Variants of a minibinder against a Fis family transcriptional regulator

The target, from a Fis family transcriptional regulator of Eubacteriales: MNGKYEIQIYNNKVHYHLTIKRNITIFQGDSASGKSEMIRLLTAYNNRHESSGVTLISEKICTVLTEEDWEMRLSGYHDRIIFIDEGNSFVRSKRFAGYVKQSDNYFIIIYRDSLHELPYSIEEIYGLHESKDSQKYRNPKRIYNEQFHLYTASPQAKICPDKVIVKDLF

The starting binder, 81 residues long: QKSVDETVEEFKKAFAGNPEIKTQNDAETLEIVVRLYGKMKISKANGNEEEYELKKRLLLKRLKKMKEEYPTVFEIFMERT

The predicted pose of the binder on its target:
């Protein structure tokens, strides 16, 4: 059964709202969009919880996975939302893909290039942007961030993720 | 008003030794439920109705799974809430 899980990560300045619909979710786009800041907030929360000044609202454990001992760590994780920041090249490996295909975890991967070994569609590639609907949120001092589909899937196109299809303006 | 960390410590003591908690993953899963409960209570005490309703909705979803997967721990949780 494919779940739909919402995640909110926030402090007094920024707020991130994510929705997870598939076992693999890819984040790409402008490096200034706050993706690494989101990971930094989650790391702070996981280290100090409510003392971090960060709030995490999630029905599943949210874990940051990094290069060090990733295989051992991943083998012990179950039913989690696993965040992997840019710069973790193990996500390209066949060994990682093997774990993902048999995993009961959900993966959120920040990675600029195609991950050829992983089974995801272009619809699972998102950007992160500041929300345009300030009336949706109660605290006006926070900058609210939401995901958006970076690409549009076409019925005719199972487009390889390493071939960027963006709307270009002159 | 009891902090979320104080609430977590109380339930860790109440759950201690329970055979349903077999792995670190089990322990972390149950801690999420307790932390949601603690955060929900603080939101209600502070009058933050929108945050309270969100946390309550998520807590109820987790309680359904907790009842199925950790029935003895679930009963301990319900007795103390």
């Amino acid at each position: 059964m494919n779940g739909k899980y919402e995640i909110q990560i926030y402090n007094n300045k920024v707020h991130y709202h994510l929705t997870i619909k598939r076992n693999i979710t890819i984040f790409q786009g402008d490096s200034a969009s706050g993706k690494s800041e989101m990971i930094r907030l989650l790391t702070a929360y996981n280290n100090r919880h409510e003392s971090s000044g960060v709030t995490l609202i999630s029905e599943k454990i949210c874990t940051v996975l990094t290069e060090e001992d990733w295989e051992m760590r991943l083998s012990g994780y179950h039913d989690r939302i696993i965040f992997i920041d840019e710069g973790n090249s193990f996500v390209r490996s066949k060994r990682f893909a093997g774990y993902v295909k048999q995993s009961d975890n959900y993966f959120i991967i920040i990675y600029r290039d195609s991950l050829h070994e992983l089974p995801y569609s272009i619809e699972e590639i998102y950007g992160l942007h500041e929300s345009k609907d300030s009336q949706k949120y109660r605290n006006p001092k926070r900058i609210y961030n939401e995901q958006f589909h970076l690409y549009t899937a076409s019925p005719q196109a199972k487009i390889c993720p390493d071939k960027v299809i963006v709307k270009d303006l002159f | 008003q009891k902090s979320v960390d104080e609430t977590v410590e109380e339930f860790k003591k109440a759950f201690a030794g329970n055979p349903e908690i077999k792995t670190q993953n089990d322990a972390e899963t149950l801690e999420i439920v307790v932390r949601l409960y603690g955060k929900m209570k603080i939101s209600k005490a502070n009058g933050n109705e929108e945050e309270y309703e969100l946390k309550k909705r998520l807590l109820l979803k987790r309680l359904k799974k907790m009842k199925e997967e950790y029935p003895t721990v679930f009963e301990i949780f319900m007795e103390r809430t």

The site runs from the target's H49 and E50, along a strand carrying I57, to loops holding E59, K60, I61, H78 and R80. The binder's first helix sits by target E50, its second stretches from there to target R80, and its third lies over target I57 and E59. All structures and outcomes here are computed predictions, untested by experiment. Each round mutates the running best, at first the starting binder, and is compared with it.

Q: Does V4P make this a better or a worse binder?

A: A worse one, by prediction. Binder V4, in the first helix, rests against target E50, and the proline variant cannot be placed reliably. Proline lacks a backbone NH and restricts the chain, so it may disturb the start of the helix.

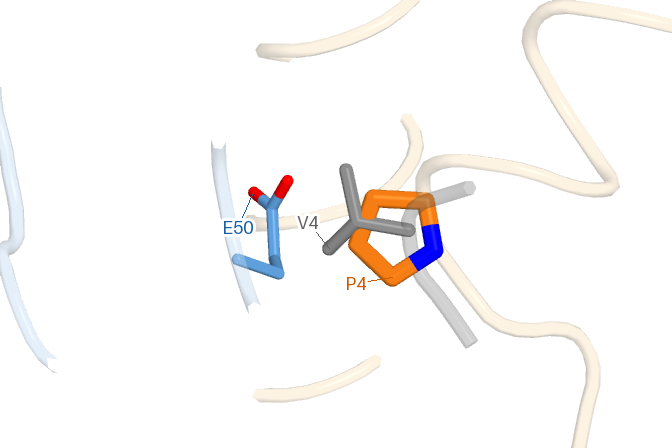
V4P beside target E50, with the old side chain gray, the new one orange and target residues blue. Throughout, dashed lines are the polar contacts of just the one model drawn; a bond that most other predictions lack is treated as absent in the text.

Q: Is E31T/R35H worth synthesizing for tighter binding?

A: No, it is predicted to bind far worse. In the second helix, binder E31 only grazes target H49, while binder R35 leans on that histidine and forms a salt bridge with target E50. The variant has no dependable pose. Short, mostly neutral histidine probably cannot keep the bridge, though the two mutations are not tested apart.

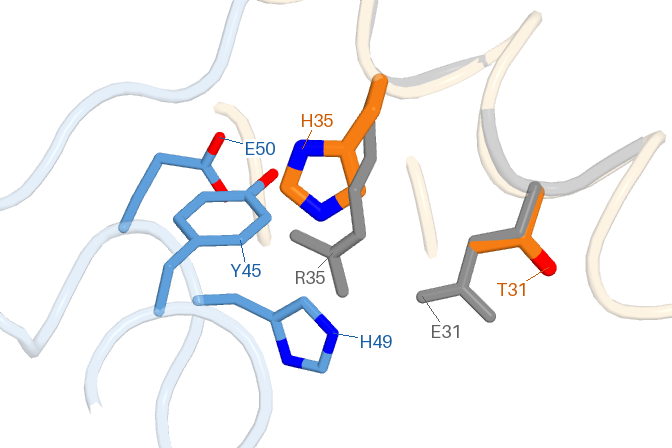
E31T/R35H laid onto the earlier pose, with target Y45, H49 and E50.

Q: Would swapping the running best for N25G/E31K improve our hit?

A: No, a large setback is predicted. Binder N25, in the second helix, hydrogen bonds to target R80 and the backbone of target H78. Glycine removes that side chain and may loosen the helix, while E31K reverses a charge near target H49. The variant's placement is uncertain, and either mutation could be responsible.

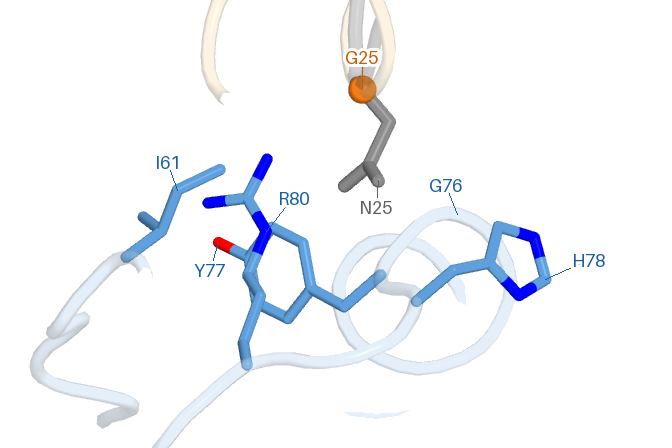
N25G laid onto the earlier pose, with target G76, H78 and R80.

Q: How would I32Q change the interaction with the target?

A: It is expected to weaken it. Binder I32, in the second helix, lies against target K60 and I61. No trustworthy pose emerges with glutamine, whose polar amide probably suits this patch of hydrocarbon poorly.

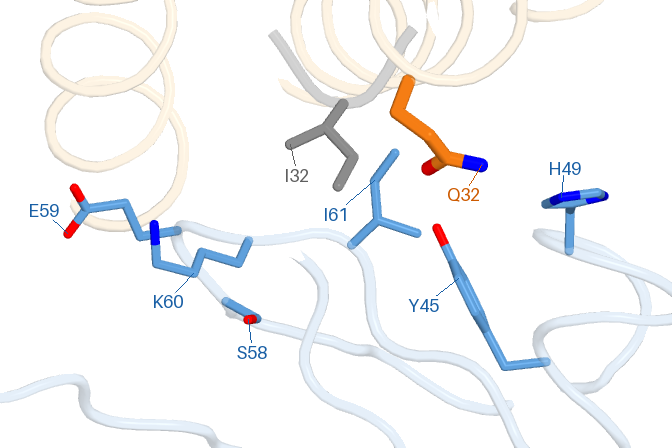
I32Q with target E59, K60 and I61.

Q: Is the binder better or worse with K39V?

A: Worse, as modelled. From the second helix, binder K39 forms a salt bridge with target E50 and a hydrogen bond to the backbone of target L56. The variant's position is unresolved, but a valine side chain can supply neither interaction, which likely explains the decline.

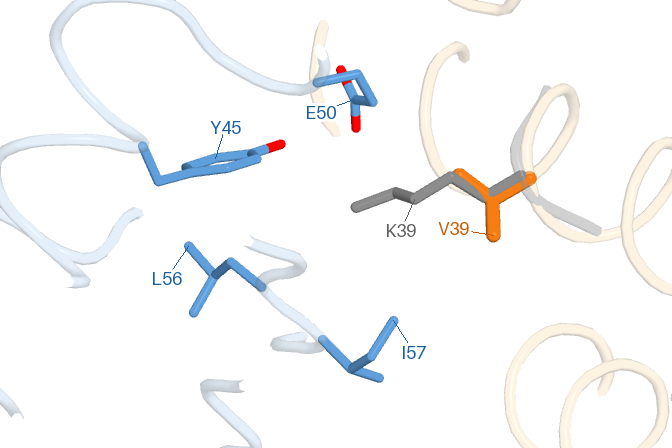
K39V laid onto the earlier pose, with target Y45, E50 and L56.

Q: If my goal is tighter binding, should I make L58D?

A: No, its predicted binding is worse. Binder L58, in the third helix, just brushes target I57 and E59. Aspartate would bring a negative charge near that glutamate, so repulsion is plausible, although there is no reliable pose to show it.

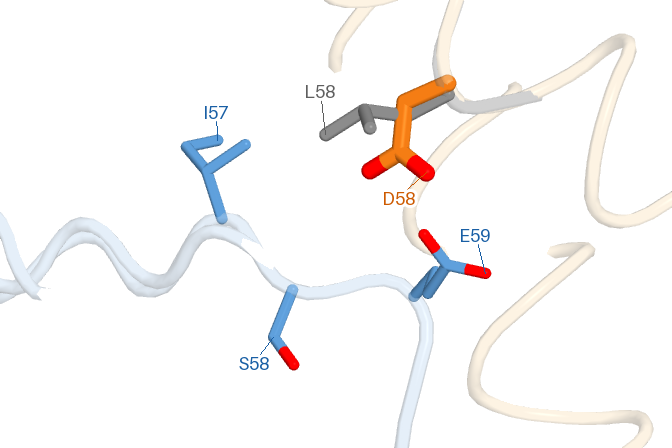
L58D laid onto the earlier pose, with target I57, S58 and E59.

Q: Would N48H/L58S be a step up from the running best?

A: No, the prediction is a setback. Binder N48, in a loop, makes only glancing contact with target R138, as binder L58 does with target I57 and E59. The variant cannot be positioned with confidence. Losing leucine's nonpolar surface would fit the L58D result too, but N48H may contribute.

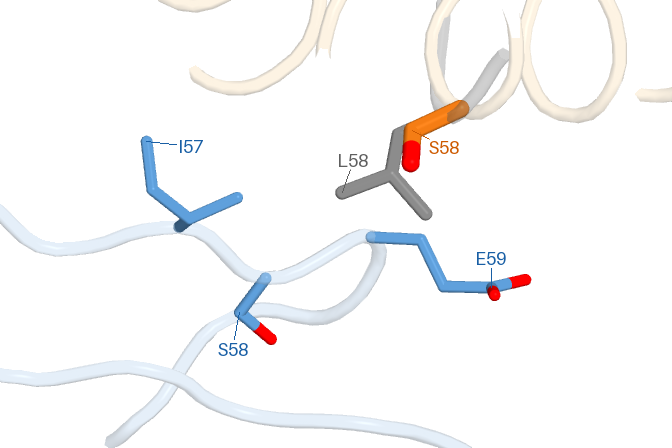
L58S laid onto the earlier pose, with target I57, S58 and E59.

Q: What would I32L do to the interaction?

A: It is predicted to strengthen it greatly. Binder L32 keeps the contacts with target K60 and I61 and also reaches target E59. Leucine is nonpolar like isoleucine but branches farther from the backbone, which may suit both the binder's helix and the shape of this target loop. I32L is carried forward.

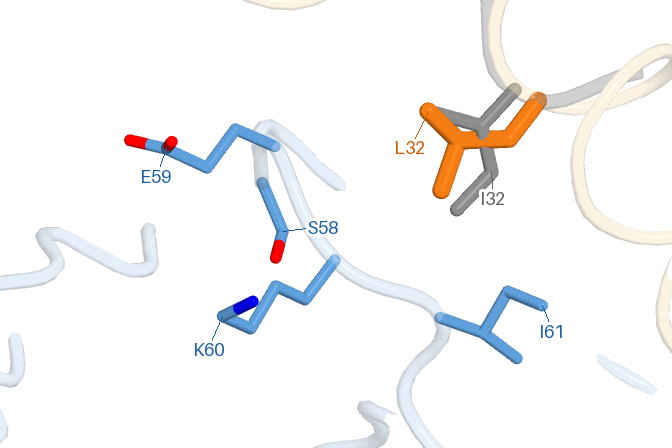
I32L with target S58, E59, K60 and I61.

Q: Does adding K61H give a better or a worse binder?

A: A worse binder, as computed. Binder K61, in the third helix, lies along target E59 and forms a salt bridge with it, whereas histidine scarcely reaches it. The bridge from binder K65 to target D79 also disappears. The position seems to need a long, positive side chain.

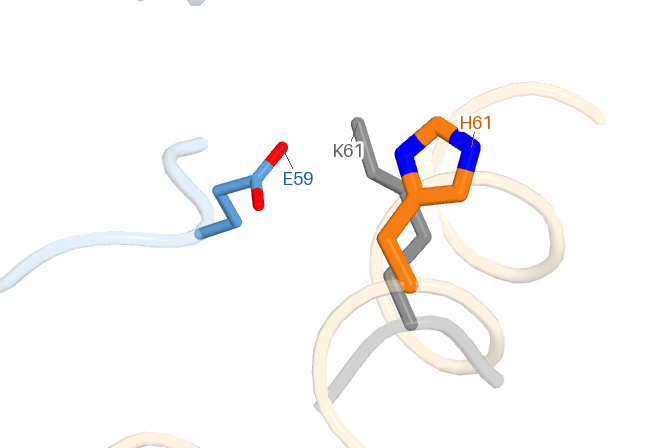
K61H with target E59.

Q: Is K39R/K61R worth making for a tighter hold?

A: No, it is expected to bind far worse. The arginines keep the salt bridges, binder R39 with target E50 and binder R61 with target E59. However, the hydrogen bonds from binder K39 to target Y45 and the target's L56 backbone are lost, as is the close packing of binder K61. This round alone cannot say which loss matters.

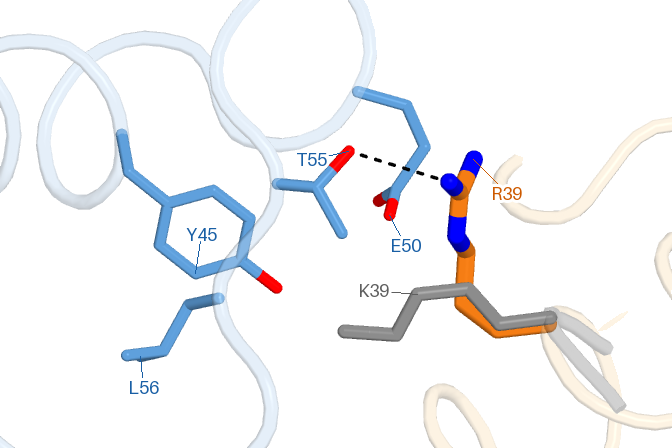
K39R with target Y45, E50, T55 and L56.

Q: Would switching to K39R alone improve our hit?

A: No, it is a large predicted setback. Binder R39 still pairs with target E50, and now touches target T55 and hydrogen bonds to the backbone of target V54, but the bonds to target Y45 and L56 are again missing. New contacts from binder E51 to target Y10 and from binder L58 to target I57 do not compensate. K39R is thus enough to do the damage, perhaps because lysine's compact tip fits where arginine's broad one cannot.

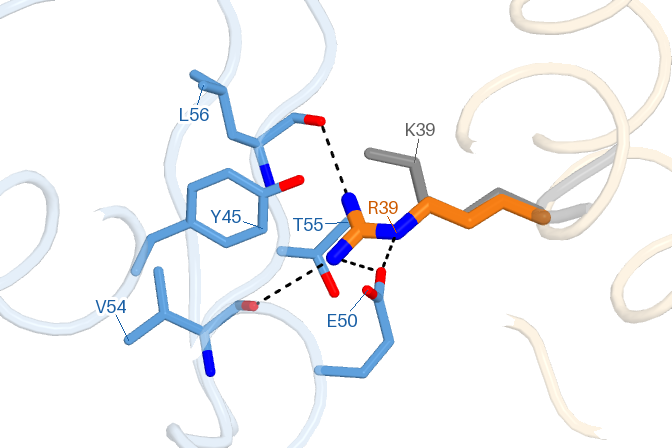
K39R with target Y45, E50, V54, T55 and L56.

Q: How would N46E/K61R affect the interaction?

A: It would strengthen it, by prediction. Binder N46, at the end of the second helix, has no lasting target contact, while E46 hydrogen bonds through its backbone to target R138. Binder R61 keeps the salt bridge with target E59. Binder N48 also settles against target R138, and binder E51 touches and hydrogen bonds to target Y10. The wider interface may explain the gain, but neither mutation can be credited alone. Both join I32L in the running best.

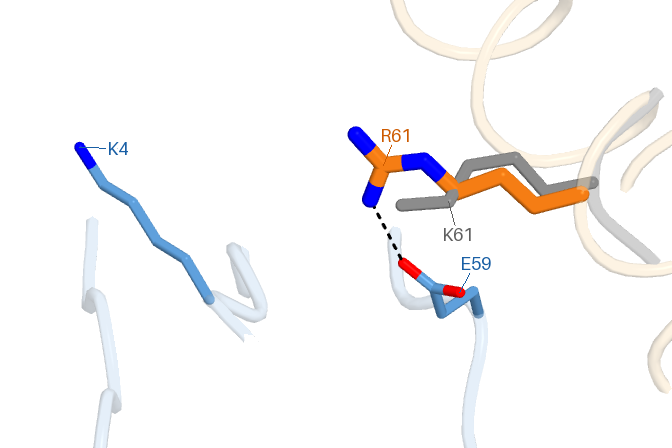
K61R with target K4 and E59.

Q: Could you assess whether E31H/L58S makes the binder better or worse?

A: Far worse, as modelled. Binder H31 loses even the faint contact with target H49. Binder L58 by now rests on target S58 and E59, while the serine meets target I57 instead. The pose shifts: the second helix gains contacts with target I57 and I61, but binder L32 leaves target E59, and binder K39 loses its hydrogen bonds to target Y45 and L56. Leucine at 58 may help hold the binder in register, though E31H could share the blame.

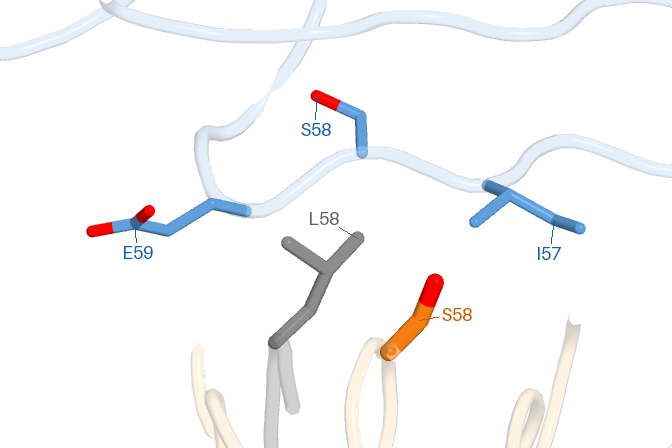
L58S with target I57, S58 and E59.

Q: Does K55V merit synthesis if I want tighter binding?

A: Likely yes, since it is predicted to bind better. At binder position 55, in the third helix, lysine and valine both lie against target I57, a natural partner for a small nonpolar side chain. Farther away, binder S3 and the backbones of binder V4 and D5 gain hydrogen bonds to target E50. Meanwhile binder R35 loses its bridge to that glutamate, binder N25 its bond to target H78, and binder L32 its contact with target I61. The local contact does not explain this rearrangement. K55V is carried forward.

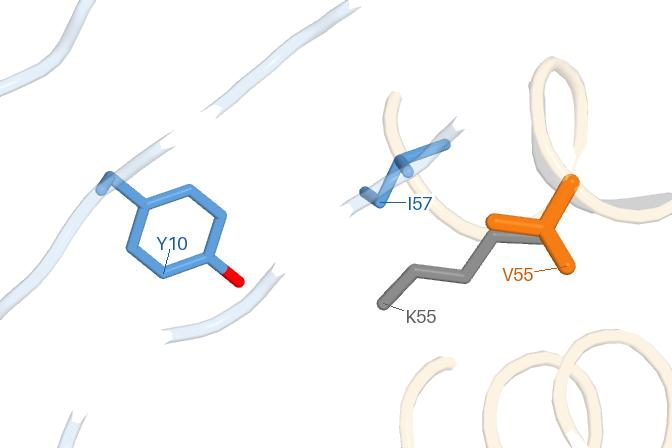
K55V with target Y10 and I57.

Q: Would replacing the running best with its E51A variant help?

A: No, the computed result is a setback. Binder E51, in the third helix, hydrogen bonds to target Y10 and touches target I57, and alanine, presumably too short, keeps neither contact. The hydrogen bonds from binder S3, V4 and D5 to target E50 also vanish. Salt bridges return from binder R35 to target E50 and from binder K65 to target D79, without making up the difference.

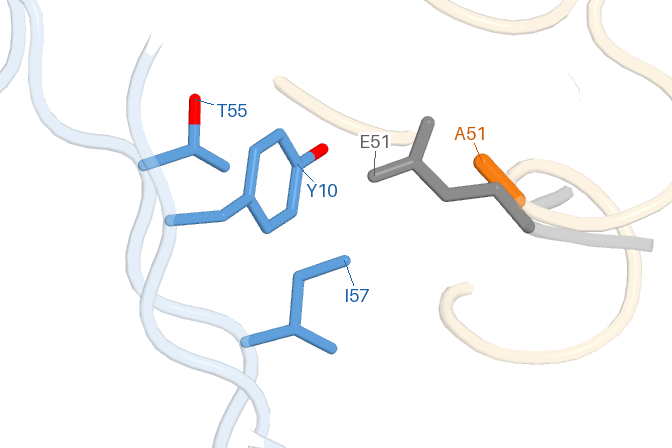
E51A with target Y10, T55 and I57.

The best design overall is I32L/N46E/K55V/K61R, which ranks far above the start and has a confidently predicted interface.

Its sequence: QKSVDETVEEFKKAFAGNPEIKTQNDAETLELVVRLYGKMKISKAEGNEEEYELVKRLLLRRLKKMKEEYPTVFEIFMERT

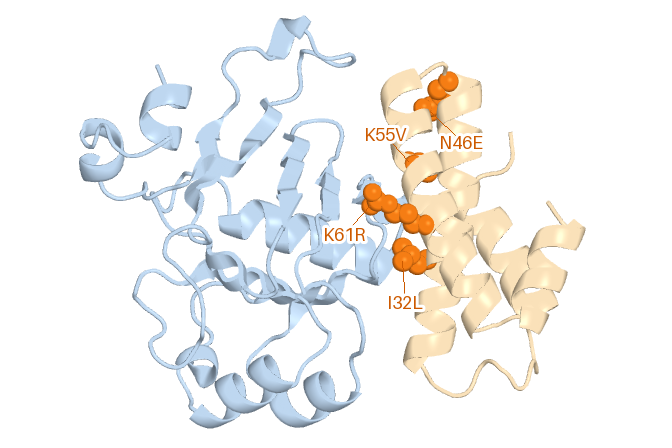
The whole final complex, with the target pale blue, the binder pale orange and the side chains that differ from the start as orange spheres.

Against this target, the predictions favor nonpolar side chains along the target's I57 strand and the loop after it: leucine at binder 32, valine at binder 55 and, it appears, leucine at binder 58. Around these they favor polar anchors, with lysine or arginine at binder 61 for target E59 and glutamate at binder 51 for target Y10. Binder 39 does best as lysine, although its partners in the final model have become target Y10 and T55.

At the edges of that model, binder S3 to D5 hold target E50, binder R35 meets target H49, binder N25 and E28 engage target R80, and binder E46 to N48 meet target R138. The individual worth of these contacts is less certain.

The predictions argue against proline at binder 4, glutamine at 32, valine or arginine at 39, alanine at 51, aspartate at 58 and histidine at 61. Serine at binder 58 and the mutations at 25, 31, 35 and 48 also fare poorly, but are tested only in pairs.